Substitutions in a nanobody against a DeoR family rhamnose regulator

The nanobody covered a patch of helices and adjoining loops on the DeoR family transcriptional regulator of rhamnose utilization from an unclassified Geomicrobium. That surface offered glutamines, tyrosines, a lysine and exposed backbone. All structures and binding outcomes here were computed, not measured.

Target sequence: MPMSRQSPRSNQERYGKANTQQQQIAKEAVARIEPEQTVFIGGASIHYALLQYLPVDFAYTVVTNSVEIAYHLRDYTHVTTYLIGGEVKSSGNMTDSLALENSRRFSVDLCFASAGGISAKGLSTATPEVAVFHEHIYAASAKVIALVEHHKFDTTMFSSICPLARIHEVITDSDTLDDHLAPMKNAGVSITIADTEAG

Starting nanobody: QVQLVESGGGLVQAGGSLRLSCAASRSISGFNAMGWYRQAPGKQRELVADINITGLTYYADSVKGRFTIARDNAKNTAYLQMNSLKPEDTAVYYCNAVEAKRPAVDLWGQGTQVTVSS

Folding the sequences together gives this model.
């Protein structure tokens, strides 16, 4: 059975393409941010949805490896932003060896993780370079919350990022099947279902 | 508690325009985002458009180029200008506002009917 080898989506496809489910996941996620925390926000499409709902009434710090996320955070006067530098890929994200080395300079209180797939085998993505970068950030974070839409479940992509034991909480949409959530529950991961009527 | 009051709906012929308003009972300067969702009979509620405190906007693909969202913090009001309306835009439109405080709470209006006739 072939593992998925999908290329990362372009920044144009990520930015401005958030759907209702991504927006609901993002609304739930930003409520986890607390004053004076350092938060990692990557450059996946779900991360772009966070920009709409980020807190504006207290100060916190964002570390990102995304040029576009960093660019937009310039408009958030209560946010101190650090951009992890490296080779800027066509996606606008930096995941090369220089970015990995630079990422070691930061301590992260809260990480919003993304993945191309989530299953009993953990989080996975298309390429080893991207997987290695994210594995490091997730491992260096005090709390890791995976933001994952229903269609990413029961999917294992070519490159493993981390086991489920690394993940503290999964926030997903209401179309996610109970059978697909069982591995996370068995691993002790907290599950939050985001939908429009839950608030 | 804070209330969101929608207005501006109604019946309009295809190709026409409507402007929805959503007035908040208190200052909206503390809200991350304001916007509209819509729900047609037998369908799930879907995000139509929103705008955050920095002016960053999102539009569903189905309304891009036809709808424009704006917010006026001084009037505690968000506006949705709907041009070139189609029968497919017929739905109840709900204003939504988001505070990113703990616990997270979406604020919802009561809804306003928009009906686009052929």
């Amino acid at each position: 059975m072939p593992m998925s080898r999908q290329s990362p989506r372009s920044n144009q496809e990520r930015y401005g393409k958030a759907n209702t489910q991504q927006q609901q996941i993002a609304k739930e996620a930003v409520a986890r941010i607390e004053p004076e925390q350092t938060v990692f926000i990557g450059g996946a499409s779900i991360h772009y949805a966070l920009l709409q709902y980020l807190p504006v009434d207290f100060a916190y710090t964002v570390v990102t490896n995304s040029v576009e996320i960093a660019y937009h955070l310039r408009d958030y006067t209560h946010v101190t932003t650090y951009l992890i530098g490296g080779e800027v890929k066509s996606s606008g994200n930096m995941t090369d060896s220089l970015a990995l080395e630079n990422s070691r300079r930061f301590s992260v209180d809260l990480c919003f993780a993304s993945a191309g797939g989530i299953s009993a085998k953990g989080l996975s993505t298309a390429t080893p370079e991207v997987a290695v970068f994210h594995e490091h950030i997730y491992a260096a974070s005090a709390k890791v919350i995976a933001l994952v839409e229903h269609h990413k479940f029961d999917t294992t992509m070519f490159s493993s990022i981390c086991p489920l034991a690394r993940i503290h909480e999964v926030i997903t949409d209401s179309d996610t099947l109970d059978d697909h959530l069982a591995p996370m529950k068995n691993a002790g991961v907290s599950i939050t279902i985001a939908d429009t009527e839950a608030g | 508690q804070v209330q969101l009051v929608e207005s501006g709906g109604g019946l309009v012929q295809a190709g026409g325009s409507l402007r929805l308003s959503c007035a908040a009972s208190r200052s909206i300067s503390g809200f991350n985002a304001m916007g509209w969702y819509r729900q047609a009979p037998g369908k799930q509620r879907e995000l139509v458009a929103d705008i955050n405190i920095t002016g960053l906007t999102y539009y569903a693909d189905s309304v891009k180029g036809r709808f424009t969202i704006a917010r006026d913090n001084a009037k505690n009001t968000a506006y949705l200008q709907m041009n070139s309306l189609k029968p497919e835009d017929t739905a109840v439109y709900y204003c939504n506002a988001v505070e990113a405080k703990r616990p997270a709470v979406d604020l919802w209006g009561q809804g306003t009917q928009v009906t686009v006739s052929s």

Numbering runs sequentially along each chain, without an antibody scheme. The starting design, which touched the target through all three CDR loops and its framework, served as the first lead.

The first mutant changed binder Tyr58 to Asn, Ala100 to Ile and Lys101 to Asp. Tyr58, in CDR2, had rested on target Gly16 and Ala18 and hydrogen bonded to the latter's backbone, while the two CDR3 residues had no steady contact. With this trio included, the binder was predicted to fall far behind the current lead. No reliable pose emerged. Losing the tyrosine may have been responsible, but that substitution was not isolated.

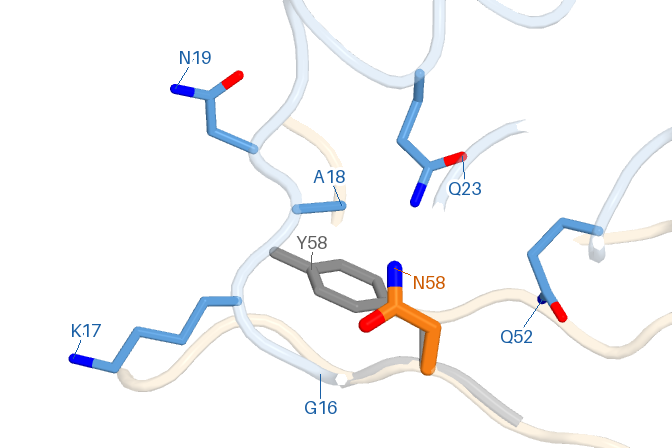
Binder Tyr58 to Asn near target Gly16 and Ala18, with the old side chain gray, the new one orange and target residues blue. In every panel, a dashed line is a polar contact in that particular model; the description keeps to bonds found in a majority of the models.

Next, CDR1 Asn32 went to Trp. The asparagine had touched target Tyr53 and hydrogen bonded to the backbone of Tyr53 and Leu54. Predicted affinity was greatly diminished versus the current lead. The binder could not be placed with confidence, perhaps because a bulky indole could not reproduce a small amide's close approach to the backbone.

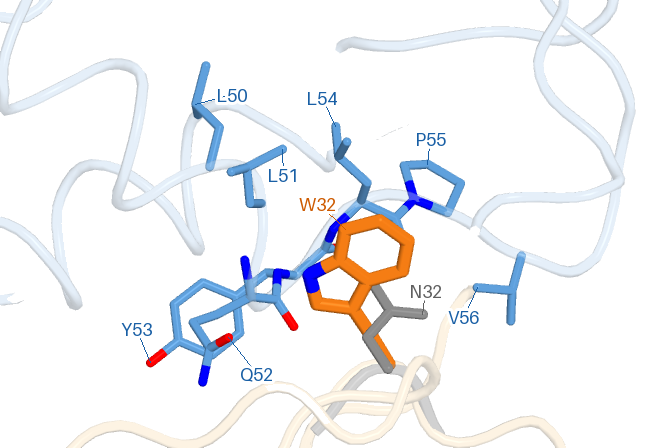
Binder Asn32 to Trp beside target Tyr53 and Leu54.

Arg102 to Tyr altered a CDR3 residue that had leaned on target Ala31. The computed binding call was essentially no change, and the current lead stayed. The tyrosine lay against target Glu34 and Phe58, and its backbone hydrogen bonded to Asp57, apparently an even trade.

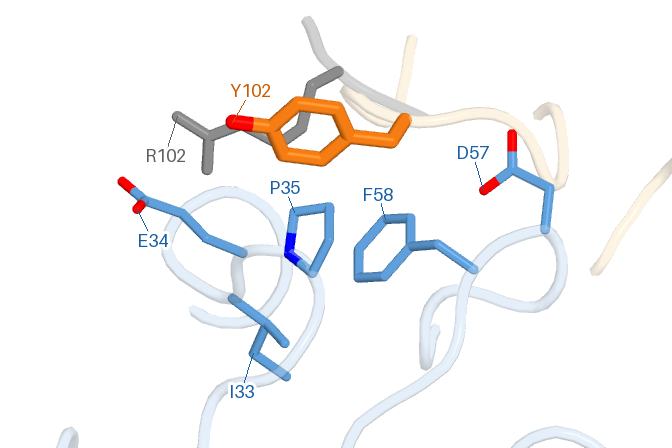
Binder Arg102 to Tyr with target Glu34, Asp57 and Phe58.

A CDR3 mutant combined Lys101 to Trp, Arg102 to Leu and Asp106 to Pro. Lys101 had lacked a steady partner, Arg102 had touched target Ala31, and Asp106 had formed a salt bridge with target Lys27. Carrying all three, the binder was expected to underperform the current lead badly. It had no dependable pose. Proline removed the bridging charge and may have distorted the loop, though the other substitutions could have contributed.

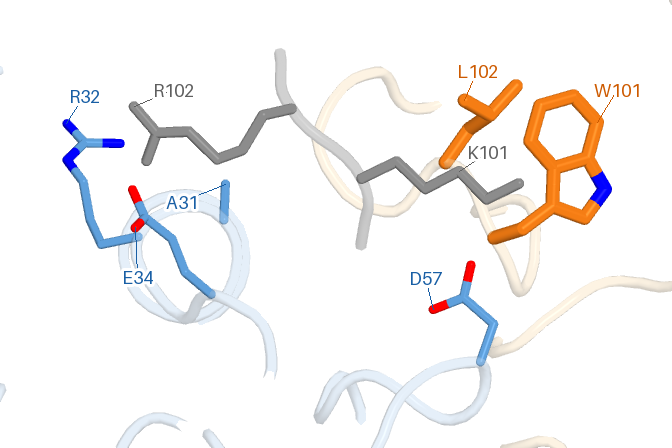
Binder Arg102 to Leu and Lys101 to Trp near target Ala31 and Glu34.

In CDR2, Leu56 to Phe replaced a side chain nestled against target Tyr15, Leu51 and Gln52. Modelled affinity dropped far below that of the current lead. No convincing complex formed, which suggested that the larger, rigid ring fitted poorly despite being hydrophobic.

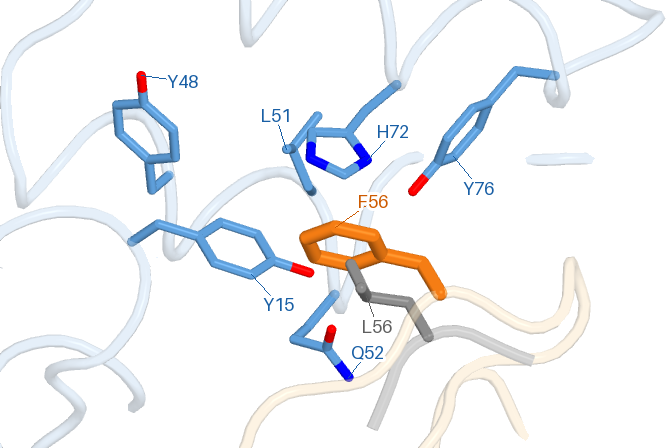
Binder Leu56 to Phe among target Tyr15, Leu51 and Gln52.

Another mutant joined Thr54 to Val in CDR2 with Ala100 to Ile and Lys101 to Arg in CDR3. Of the old residues, only Thr54 had steady contacts, with target Asp75 and Tyr76. The predicted binding call was a gain, and this became the current lead. Val54 kept the same partners, Ile100 reached target Val30, Ala31 and Tyr53, and Arg101 only grazed target Ala31. Binder Ala104 also met target Lys27, while binder Asn32 and Tyr37 let go of target Tyr53 and Gln24, respectively. The isoleucine's added nonpolar contact was a plausible cause, but this mutant alone could not assign credit.

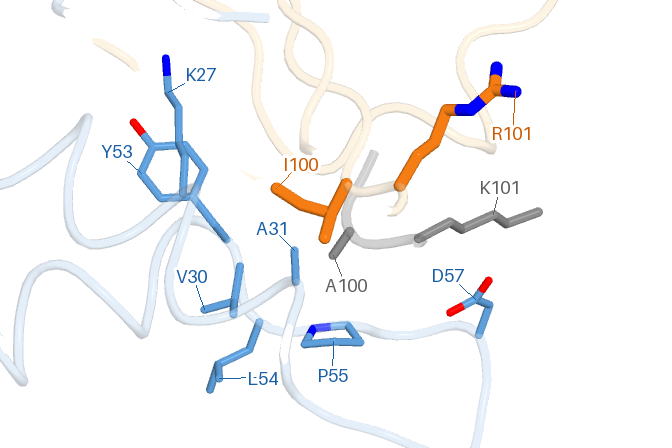
Binder Ala100 to Ile and Lys101 to Arg near target Val30, Ala31 and Tyr53.

On that background came Val98 to Ile, Arg101 to Ile and Asp106 to Arg, all in CDR3. Val98 had sat against target Lys27 and Tyr53, Arg101 had brushed target Ala31, and Asp106 had paired with target Lys27. As long as all three were included, the binder was predicted to trail the current lead by a wide margin. Its placement was uncertain. A positive charge facing the lysine was the likeliest problem, although it was not tested alone.

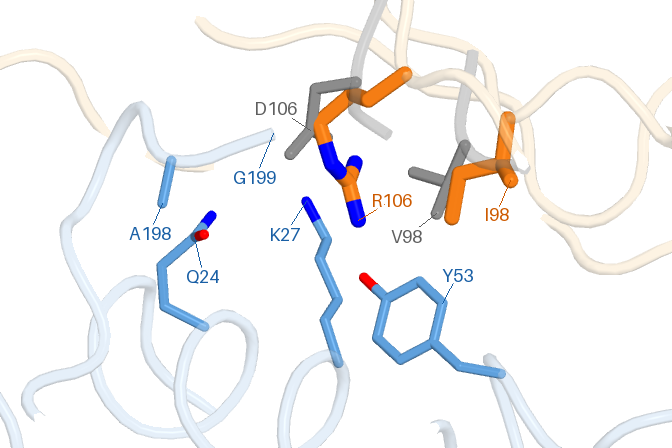
Binder Asp106 to Arg and Val98 to Ile near target Lys27 and Tyr53.

Asn52 to His changed a CDR2 residue that had hydrogen bonded to target Gln52, Tyr76 and the backbone of Leu51. Computed affinity was sharply diminished versus the current lead, with no trustworthy pose. The ring probably could not position its donor and acceptor as the amide had.

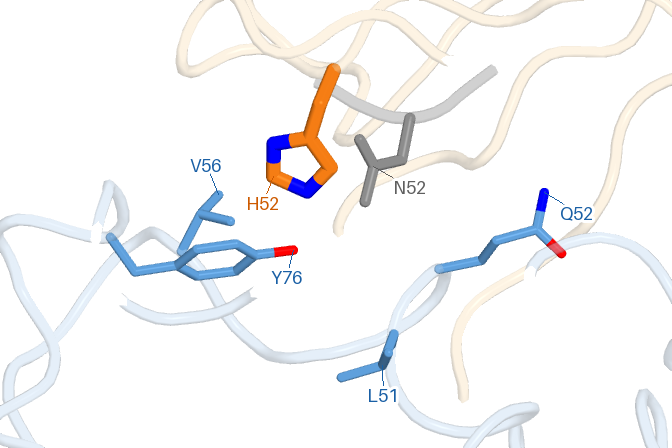
Binder Asn52 to His with target Leu51, Gln52 and Tyr76.

Nearby in CDR2, Asp50 went to Arg. The aspartate had hydrogen bonded to target Gln52 and Tyr53. The modelled binding call was a loss against the current lead. In a shifted pose, the arginine hydrogen bonded to target Gln23 and Tyr53 and lay along Gln52 and Tyr53. Binder Leu47 and Leu56 lost their packing against target Gln23 and Gln52, respectively, which may have outweighed the new contacts.

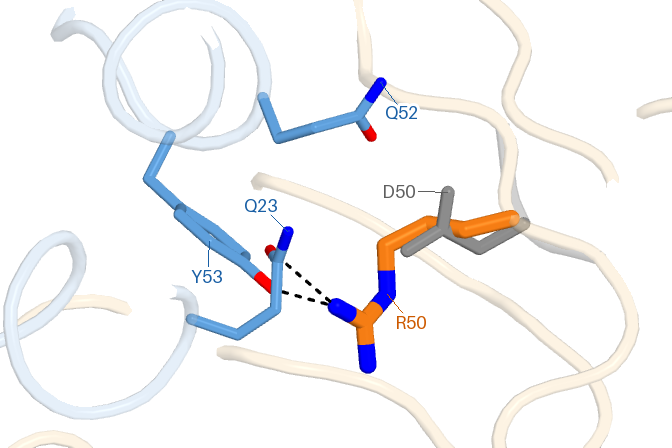
Binder Asp50 to Arg with target Gln23, Gln52 and Tyr53.

Asn32 to Leu revisited CDR1, where the asparagine still bonded to the backbone of target Leu54. With leucine there, the binder was expected to do far worse than the current lead. No clear binding mode was found. Leucine is close to asparagine in size, so the missing amide seemed a better explanation than bulk for both results at this position.

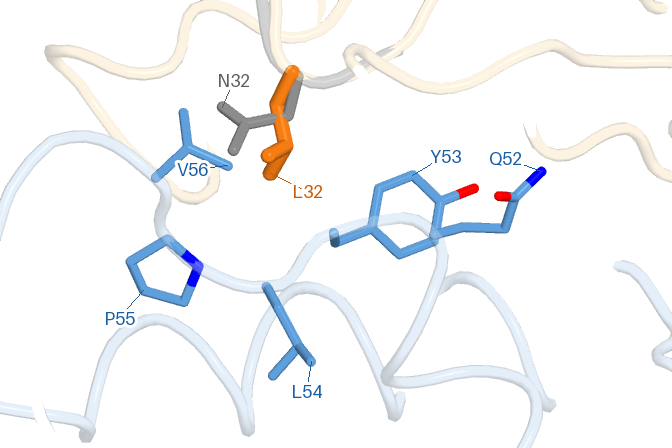
Binder Asn32 to Leu beside target Tyr53, Leu54 and Val56.

Ile100 to Ala restored the original CDR3 residue where isoleucine had covered target Val30, Ala31 and Tyr53. Predicted affinity was diminished versus the current lead. Alanine made only glancing contact with target Val56. Binder Asn32 regained target Tyr53, while binder Leu56 lost a backbone hydrogen bond to target Gln52. This single reversion supported a contribution from Ile100, probably through hydrophobic packing.

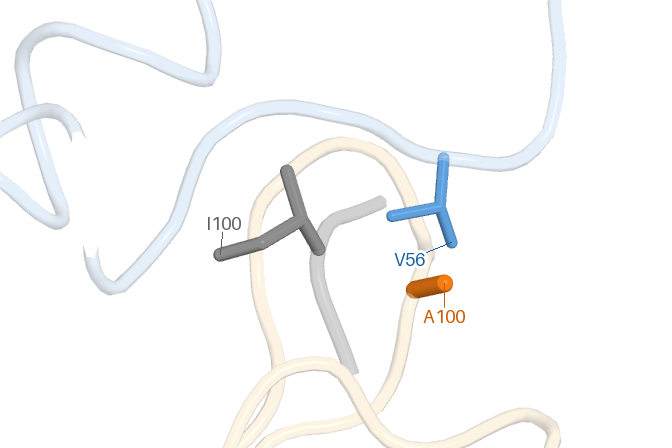
Binder Ile100 to Ala near target Val56.

Leu56 to Glu replaced the CDR2 leucine lying against target Leu51 and Gln52, its backbone bonded to the latter. The computed call was a large loss relative to the current lead, and the pose was unresolved. Partly burying a charge beside the target leucine was presumably costly.

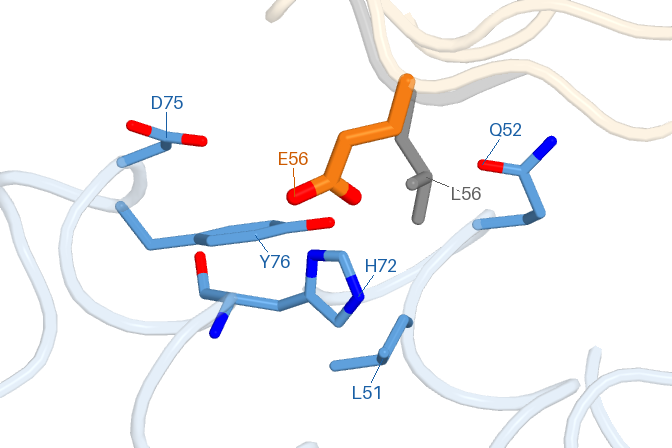
Binder Leu56 to Glu near target Leu51, Gln52 and His72.

Binder Asn52 then went to Thr, at the site bonded to target Gln52, Tyr76 and the Leu51 backbone. With threonine included, the binder was predicted to lag far behind the current lead. It could not be positioned reliably. As with histidine, polarity was apparently insufficient without the amide's geometry.

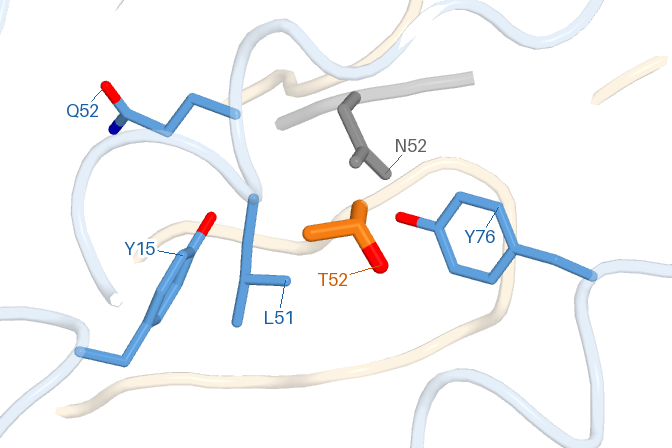
Binder Asn52 to Thr with target Leu51, Gln52 and Tyr76.

Asp50 to Trp replaced the CDR2 aspartate bonded to target Gln52 and Tyr53. Modelled affinity improved, and this mutant became the current lead. The indole settled against target Leu51 and Gln52 as the pose shifted. Binder Ala33 moved from target Tyr53 to Gln52, and framework Tyr37 gained contact with target Thr20 and a hydrogen bond to Gln52. Binder Asn52 gave up its bond to target Leu51 and its packing against Gln52. A broad aromatic face may have suited this patch better than either charged side chain.

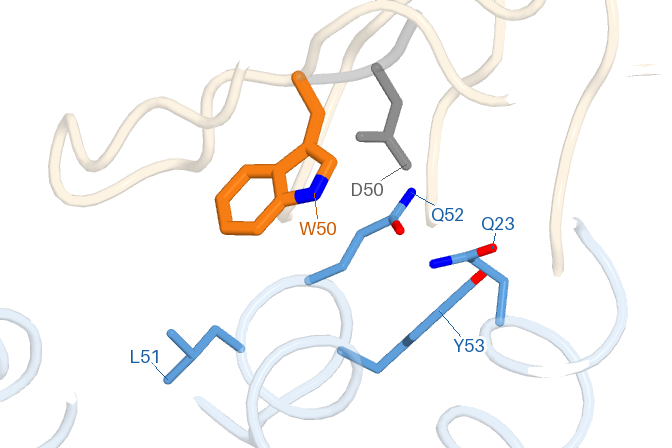
Binder Asp50 to Trp with target Leu51, Gln52 and Tyr53.

Ala33 to Tyr in CDR1 was then combined with Arg102 to Tyr and Asp106 to Lys in CDR3. Ala33 had touched target Gln52. Arg102 by now had a salt bridge to target Glu34, a bond to the Ile33 backbone and contact with Phe58, while binder Asp106 held target Lys27 and Tyr53. The predicted call was a heavy loss against the current lead, with no credible pose. Removing both salt bridges or crowding position 33 could have explained it. Tyr102 had been neutral earlier, but before the arginine had these partners.

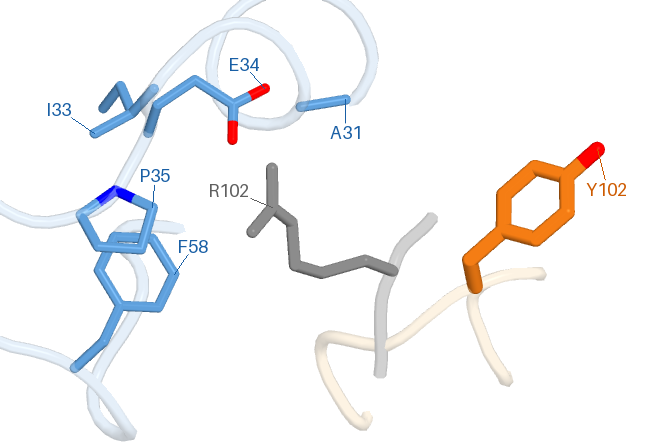
Binder Arg102 to Tyr near target Ile33, Glu34 and Phe58.

The best design overall carried Asp50 to Trp, Thr54 to Val, Ala100 to Ile and Lys101 to Arg. It had a confidently modelled interface and was predicted to bind far better than the start.

Final nanobody: QVQLVESGGGLVQAGGSLRLSCAASRSISGFNAMGWYRQAPGKQRELVAWINIVGLTYYADSVKGRFTIARDNAKNTAYLQMNSLKPEDTAVYYCNAVEIRRPAVDLWGQGTQVTVSS

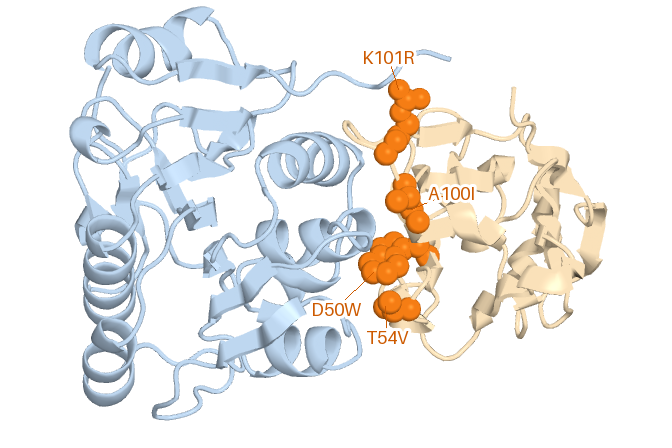
The whole final complex, with the target pale blue, the binder pale orange and the substituted side chains as orange spheres.

The predictions favored hydrophobic cover around target Leu51, supplied by binder Trp50 and Leu56. They also preferred isoleucine to alanine at binder position 100, which ended up against target Val56 and Asp57. Small amides were favored at binder positions 32 and 52, bonding to the target's Leu54 backbone and Tyr76, respectively. Binder Asp106 and Arg102 matched the charges of target Lys27 and Glu34, although the evidence for keeping those bridges came only from combined substitutions. The changes to avoid, by these predictions, were replacing either asparagine, putting phenylalanine or glutamate at binder position 56, and putting arginine at position 50.